Nanobody substitutions against a colicin D immunity protein domain-containing protein

The nanobody covers a mostly helical surface of its target, a colicin D immunity protein domain-containing protein, where aromatic side chains lie among acidic ones. All structures and binding effects described here are computed, and none has been measured.

Target sequence: MSIDLINLAKSAAKKEITADDFETKFFEGWRLEGESGVLAKDSKNIADCLYVIFDLAERYTSHPDRESYELDERALRAELEKALKNHGFL

Starting nanobody: EVQLVESGGGLVQPGRSLTLSCAASGFDFDEFIMGWYRQAPGKQRELVAAISPYSDYDADSVKGRFTISRDNAKNSIYLQMNSLRPEDTALYYCAATDLEEPGILYWGQGTQVTVSS

Numbering is sequential along each chain and follows no antibody scheme. At the start, CDR2 surrounds target Tyr51, CDR1 meets target Trp30 and Phe54, and CDR3 reaches target Phe27 and Glu58. Each variant is made from, and compared with, the template, meaning the best design so far. Residues belong to the binder unless marked as the target's.

Variant 1. Ser55Gly + Thr97Ser increases predicted affinity. In CDR2, Gly55 gives up the serine's side-chain hydrogen bond to target Tyr51 but keeps the backbone one. In CDR3, Thr97 rests against target Phe54 and Glu58, whereas Ser97 leaves the ring and hydrogen-bonds to the glutamate. Tyr54 and Leu99 also gain contact with target Trp30. Either substitution could be responsible, and both enter the template.

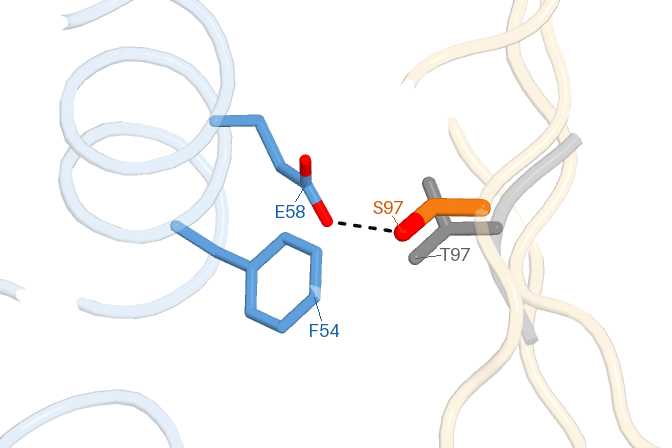
Thr97Ser beside target Phe54 and Glu58, with the old side chain in gray, the new one in orange and target residues in blue. The close-ups each come from a single predicted structure, whose polar contacts are dashed; the text goes by what most predictions agree on, which may be fewer bonds.

Variant 2. Glu100Ala leaves predicted affinity about the same. Glu100 in CDR3 sits near the like charge of target Glu35, while alanine makes no lasting contact. Any repulsion between the two acids seems to cost little, and the template keeps Glu100.

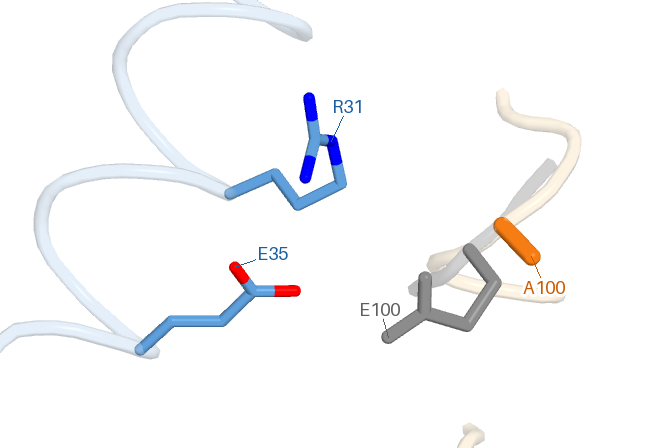
Glu100Ala with target Arg31 and Glu35.

Variant 3. Tyr54Met + Pro102Phe + Gly103His + Leu105Met is predicted to bind more weakly. Met54 in CDR2 keeps the tyrosine's contacts with target Trp30 and Leu39 but not Gly34. The larger CDR3 side chains reach further: Phe102 to target Arg31 and Phe54, His103 to target Glu23 and Phe27, and Met105 onto target Glu58. However, Ser97 loses its hydrogen bond and Ala50 its contact with target Tyr51, so the added bulk may disturb the existing fit. The template stays.

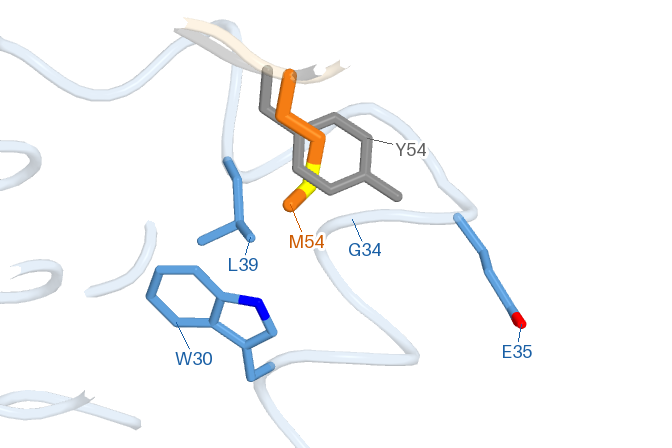
Tyr54Met with target Trp30, Gly34, Glu35 and Leu39.

Variant 4. With Tyr54Ser, predicted binding is essentially unchanged. The tyrosine lies against target Trp30, Gly34 and Leu39, and serine retains only the leucine contact. The ring therefore appears dispensable, although Tyr54 remains in the template.

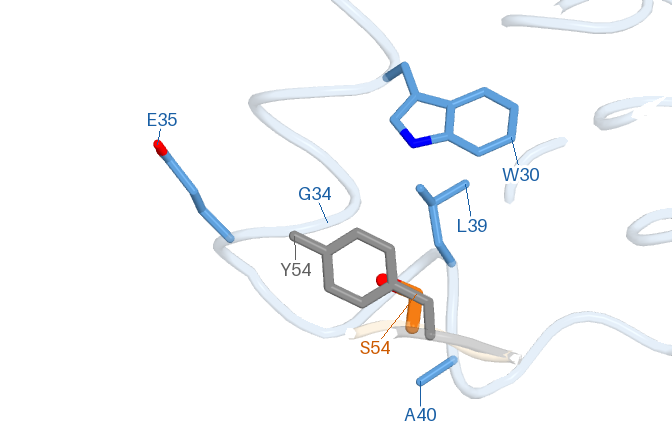
Tyr54Ser with target Trp30, Gly34, Leu39 and their neighbours.

Variant 5. Ile33Phe is predicted to bind more tightly. Ile33 in CDR1 touches target Trp30, Tyr51 and Phe54, and phenylalanine keeps the latter two. Elsewhere, Ile104 gains a backbone hydrogen bond to target Glu58, while Trp107 loses its bond to target Tyr69. A flat ring may fit this aromatic patch better than a branched chain does. Phe33 is carried forward.

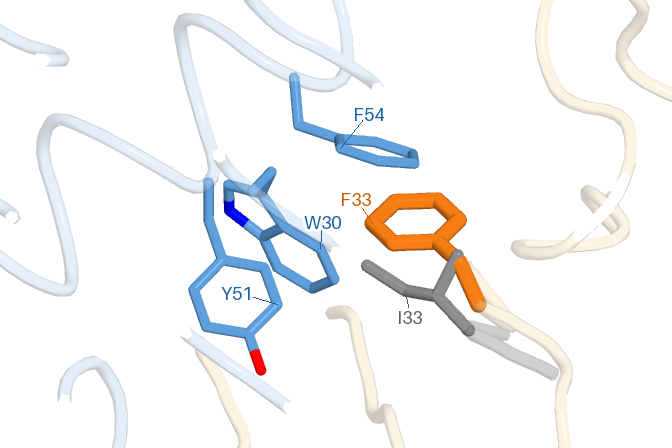
Ile33Phe among target Trp30, Tyr51 and Phe54.

Variant 6. Tyr57Val + Asp58Gly + Leu99Asp + Pro102Ala is predicted to bind far worse. The variant cannot be placed reliably on the target, so its contacts are unknown. In the template, Tyr57 in CDR2 covers target Asp48, Tyr51 and Val52, while Asp58 only grazes target Lys44. In CDR3, Leu99 meets target Trp30 and Phe54, and Pro102 meets target Phe27. Shrinking these side chains or adding charge beside the rings plausibly costs hydrophobic contact, but no single substitution can be blamed. None is kept.

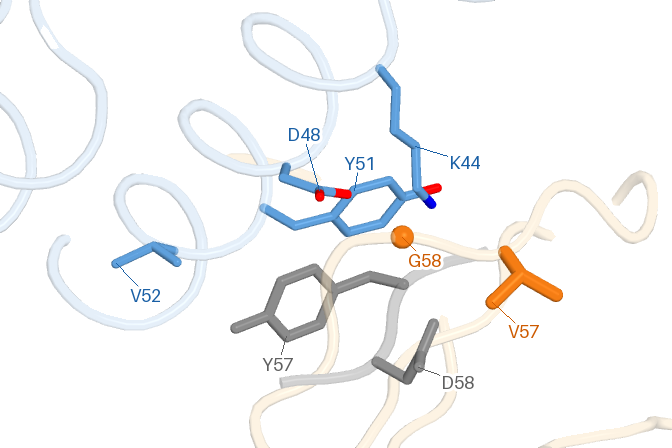
Tyr57Val + Asp58Gly laid onto the template's pose, with target Lys44, Asp48, Tyr51 and Val52.

Variant 7. Ala50Ser sharply decreases predicted affinity. The methyl group of Ala50 in CDR2 sits against target Tyr51, whereas serine hardly contacts it. A hydroxyl here may have to shed water without finding a hydrogen-bond partner. The template retains alanine.

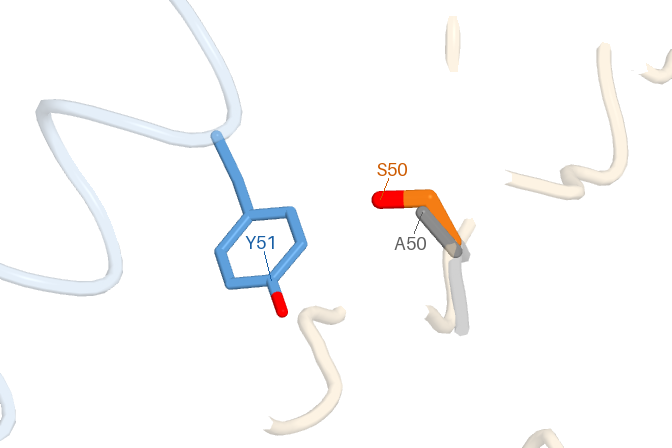
Ala50Ser next to target Tyr51.

Variant 8. With Phe29Val + Ser52Thr + Tyr54Asp + Ile104Lys, predicted affinity increases. Position 29 in CDR1 has no stable target contact before or after. In CDR2, Thr52 preserves the serine's hydrogen bond and packing with target Tyr51, and Asp54 keeps only the contact with target Leu39. Lys104 in CDR3 maintains the backbone bond to target Glu58. Trp107 regains its bond to target Tyr69, but Phe33 and Ala50 draw back from target Tyr51, and Leu99 from target Trp30. These contacts do not readily explain the gain. All four substitutions join the template.

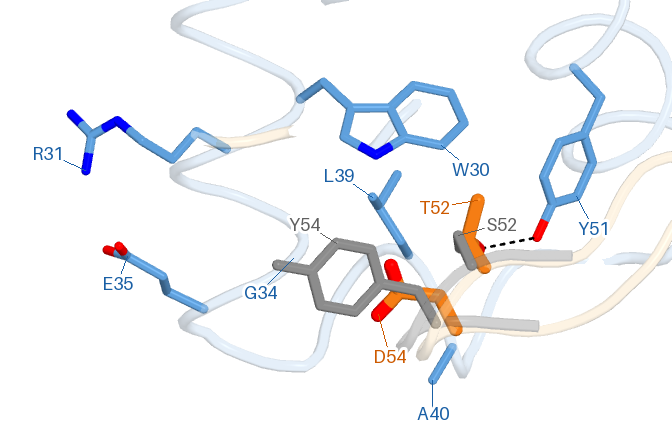
Tyr54Asp + Ser52Thr with target residues including Trp30, Gly34, Leu39 and Tyr51.

Variant 9. Ser97Thr, a return to the starting residue, is predicted to bind worse. Threonine keeps the hydrogen bond and packing with target Glu58 and adds contact with target Phe54. The bond alone thus cannot explain the preference for serine, and the extra methyl may be an awkward fit. Ser97 stays.

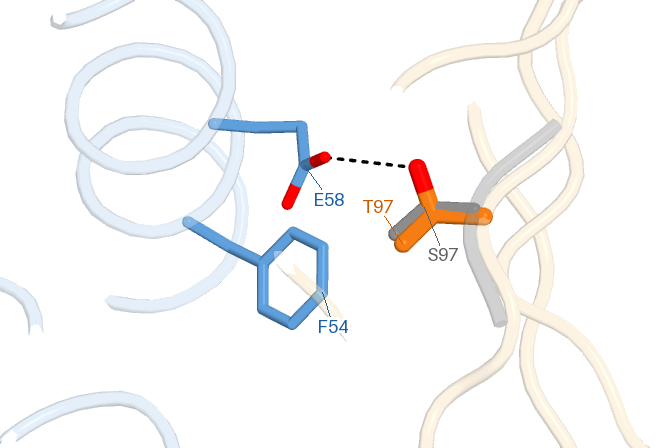
Ser97Thr with target Phe54 and Glu58.

Variant 10. Thr52Lys + Asp56Met + Tyr57Phe + Leu105His is predicted to bind much more weakly. In CDR2, Lys52 lies against target Trp30 and Tyr51 without the threonine's hydrogen bond, and Phe57 keeps the tyrosine's contacts. Met56 gains a backbone bond to target Tyr51, and His105 in CDR3 bonds to target Glu58. Framework Lys63 loses its salt bridge to target Asp48. The lost polar contacts may outweigh the new ones, and the template is unchanged.

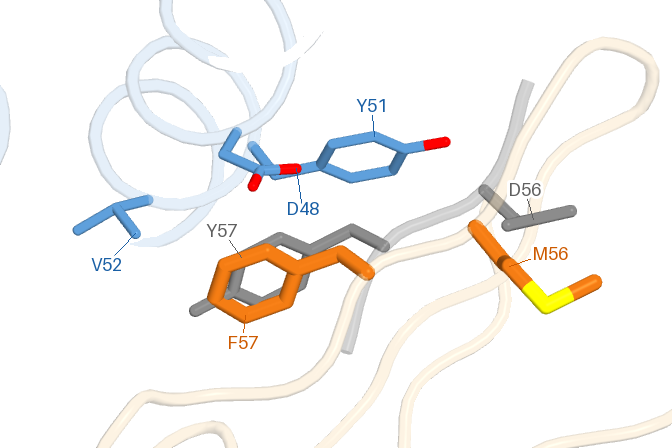
Tyr57Phe + Asp56Met with target Asp48, Tyr51 and Val52.

Variant 11. Thr52Ile alone causes a large decrease in predicted affinity. Isoleucine still touches target Tyr51 but has no hydroxyl to bond with it. The Lys63 salt bridge and the Trp107 hydrogen bond also disappear. This suggests that a small hydroxyl-bearing residue at 52 helps seat the binder, and Thr52 is retained.

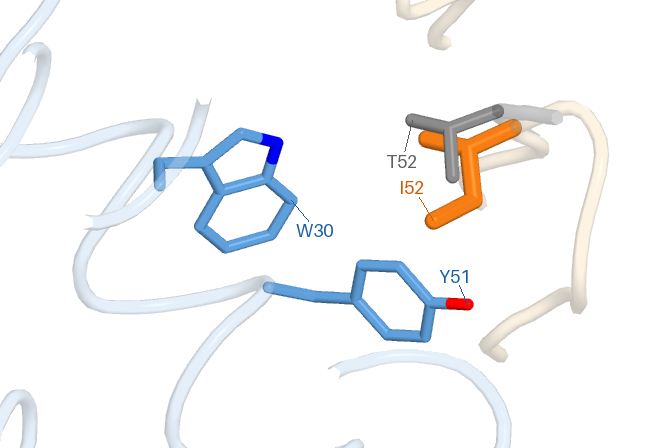
Thr52Ile with target Trp30 and Tyr51.

Variant 12. For Phe33Tyr + Gly103Ala + Lys104Arg + Leu105Tyr, predicted binding is far worse. Tyr33 stays on target Phe54 and adds a hydrogen bond to the backbone of target Tyr51. Positions 103 and 104 both lose their backbone bonds to target Glu58, although Tyr105 forms one and Arg104 bonds to the backbone of target Tyr60. A shifted CDR3 grip on the glutamate is a possible cause. The variant is dropped.

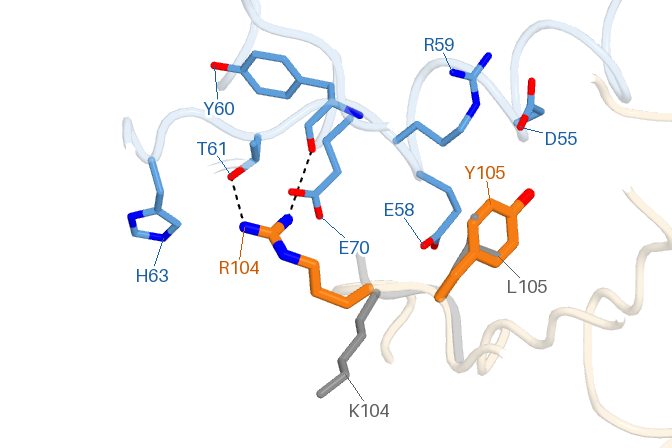
Leu105Tyr + Lys104Arg with target residues including Asp55, Glu58, Arg59 and Tyr60.

Variant 13. Phe33His + Gly55Ser + Asp58Tyr + Leu105Arg greatly decreases predicted affinity. His33 still meets target Phe54, and position 58 remains out of steady contact. Arg105 forms salt bridges with target Asp55 and Glu58 but approaches the positive target Arg59. The backbone bonds from position 55 to target Tyr51 and from Lys104 to target Glu58 are lost. The new charge pairs apparently do not compensate for the other changes, and the template stands.

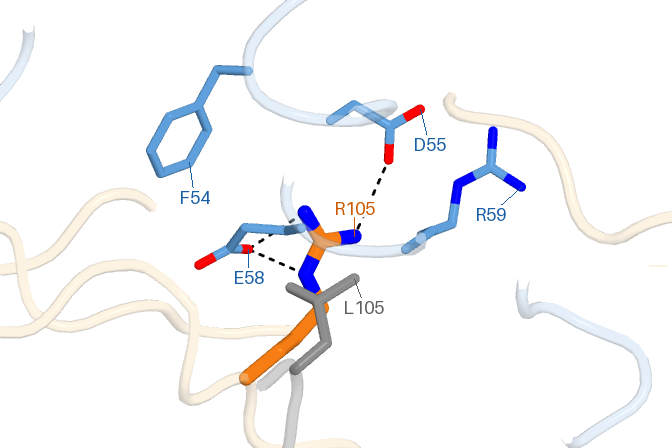
Leu105Arg with target Phe54, Asp55, Glu58 and Arg59.

Variant 14. Asp54Lys + Gly103Ala is predicted to bind much worse. Lys54 keeps contact with target Leu39 and adds target Gly34. Ala103 only brushes target Phe27 and Glu58, and the backbone bonds from 103 and 104 to that glutamate vanish, as in variant 12. Glycine may allow a loop shape that alanine resists, though the lysine could also contribute. Neither is kept.

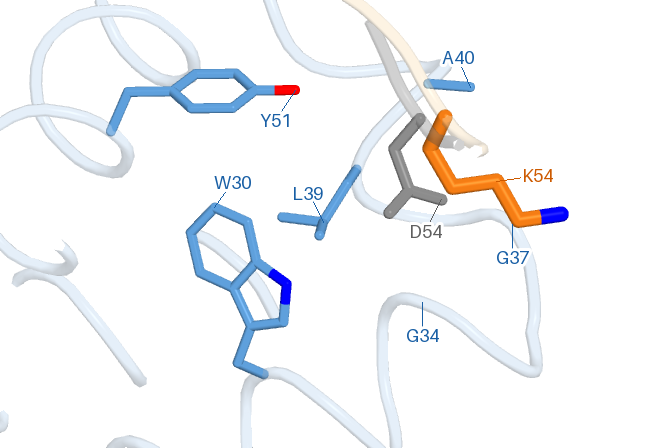
Asp54Lys with target Trp30, Gly34, Leu39 and nearby residues.

Variant 15. With Ala50Ile, predicted affinity decreases steeply. Alanine is only marginally in contact with target Tyr51 in this template, while isoleucine presses on target Tyr51 and Val52. Asp54 gains a hydrogen bond to that tyrosine, but Thr52 and Gly55 lose theirs. The bulk probably pushes CDR2 out of position, and Ala50 stays.

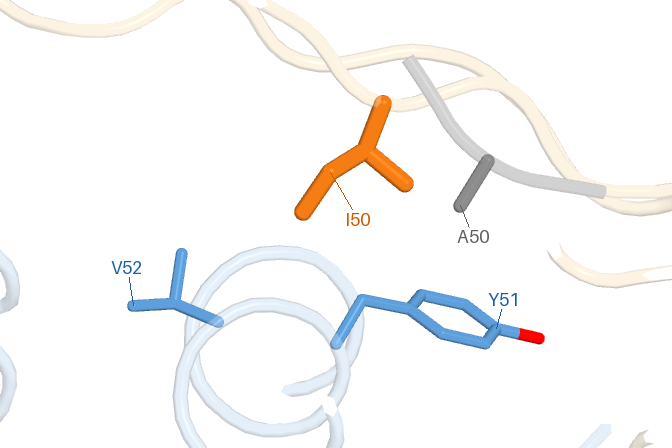
Ala50Ile with target Tyr51 and Val52.

Variant 16. Asp54Lys + Glu100Arg + Pro102Tyr + Lys104Asn is predicted to bind far more weakly. Lys54 trades contact with target Leu39 for a hydrogen bond to the backbone of target Gly34. Arg100 largely loses the glutamate's contact with target Arg31. Tyr102 adds target Phe54 to the proline's contact with target Phe27, and Asn104 keeps the backbone bond to target Glu58. Repulsion from target Arg31 or crowding at 102 might matter, but the contacts leave the cause open. The variant is not adopted.

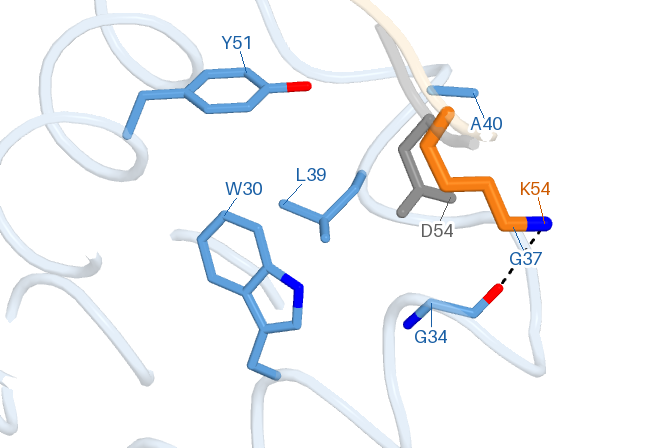
Asp54Lys amid target residues including Gly34, Gly37, Leu39 and Ala40.

The best design overall is variant 8, which carries Phe29Val + Ile33Phe + Ser52Thr + Tyr54Asp + Ser55Gly + Thr97Ser + Ile104Lys. It is predicted to bind far better than the starting nanobody, and its interface is modelled with confidence.

Final nanobody: EVQLVESGGGLVQPGRSLTLSCAASGFDVDEFFMGWYRQAPGKQRELVAAITPDGDYDADSVKGRFTISRDNAKNSIYLQMNSLRPEDTALYYCAASDLEEPGKLYWGQGTQVTVSS

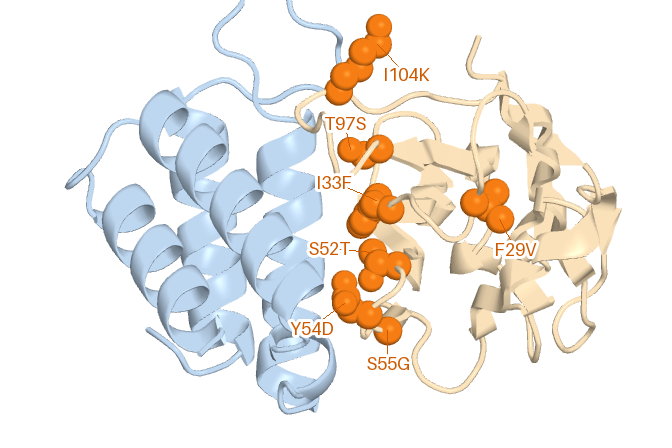
The whole final complex, with the target in pale blue, the binder in pale orange and side chains that differ from the start as orange spheres.

The predictions favor small residues around target Tyr51: alanine at 50, a hydroxyl from threonine or serine at 52, and a backbone hydrogen bond from Gly55. At target Glu58, they favor serine at 97 and backbone bonds from 103 and 104, with Leu105 alongside. Phenylalanine is preferred to isoleucine at 33, where it joins Leu99 against target Phe54, while Pro102 meets target Phe27 and Tyr57 spans target Asp48, Tyr51 and Val52. The framework contributes contacts that no substitution tests: Tyr37 and Leu47 with target Asp55, Arg45 and Trp107 with target Tyr69, and Lys63 with target Asp48.

Positions 54 and 100 tolerate smaller side chains. The clearest things to avoid are added polarity or bulk at 50, loss of the hydroxyl at 52, and threonine at 97. Replacing Tyr57, Pro102, Gly103 or Leu105, or placing lysine at 54, also accompanies weaker predicted binding, though these changes appear only in combinations. Across the variants, the predictions tend to favor preserving the hydrogen bonds to target Tyr51 and Glu58 over adding contacts at their expense.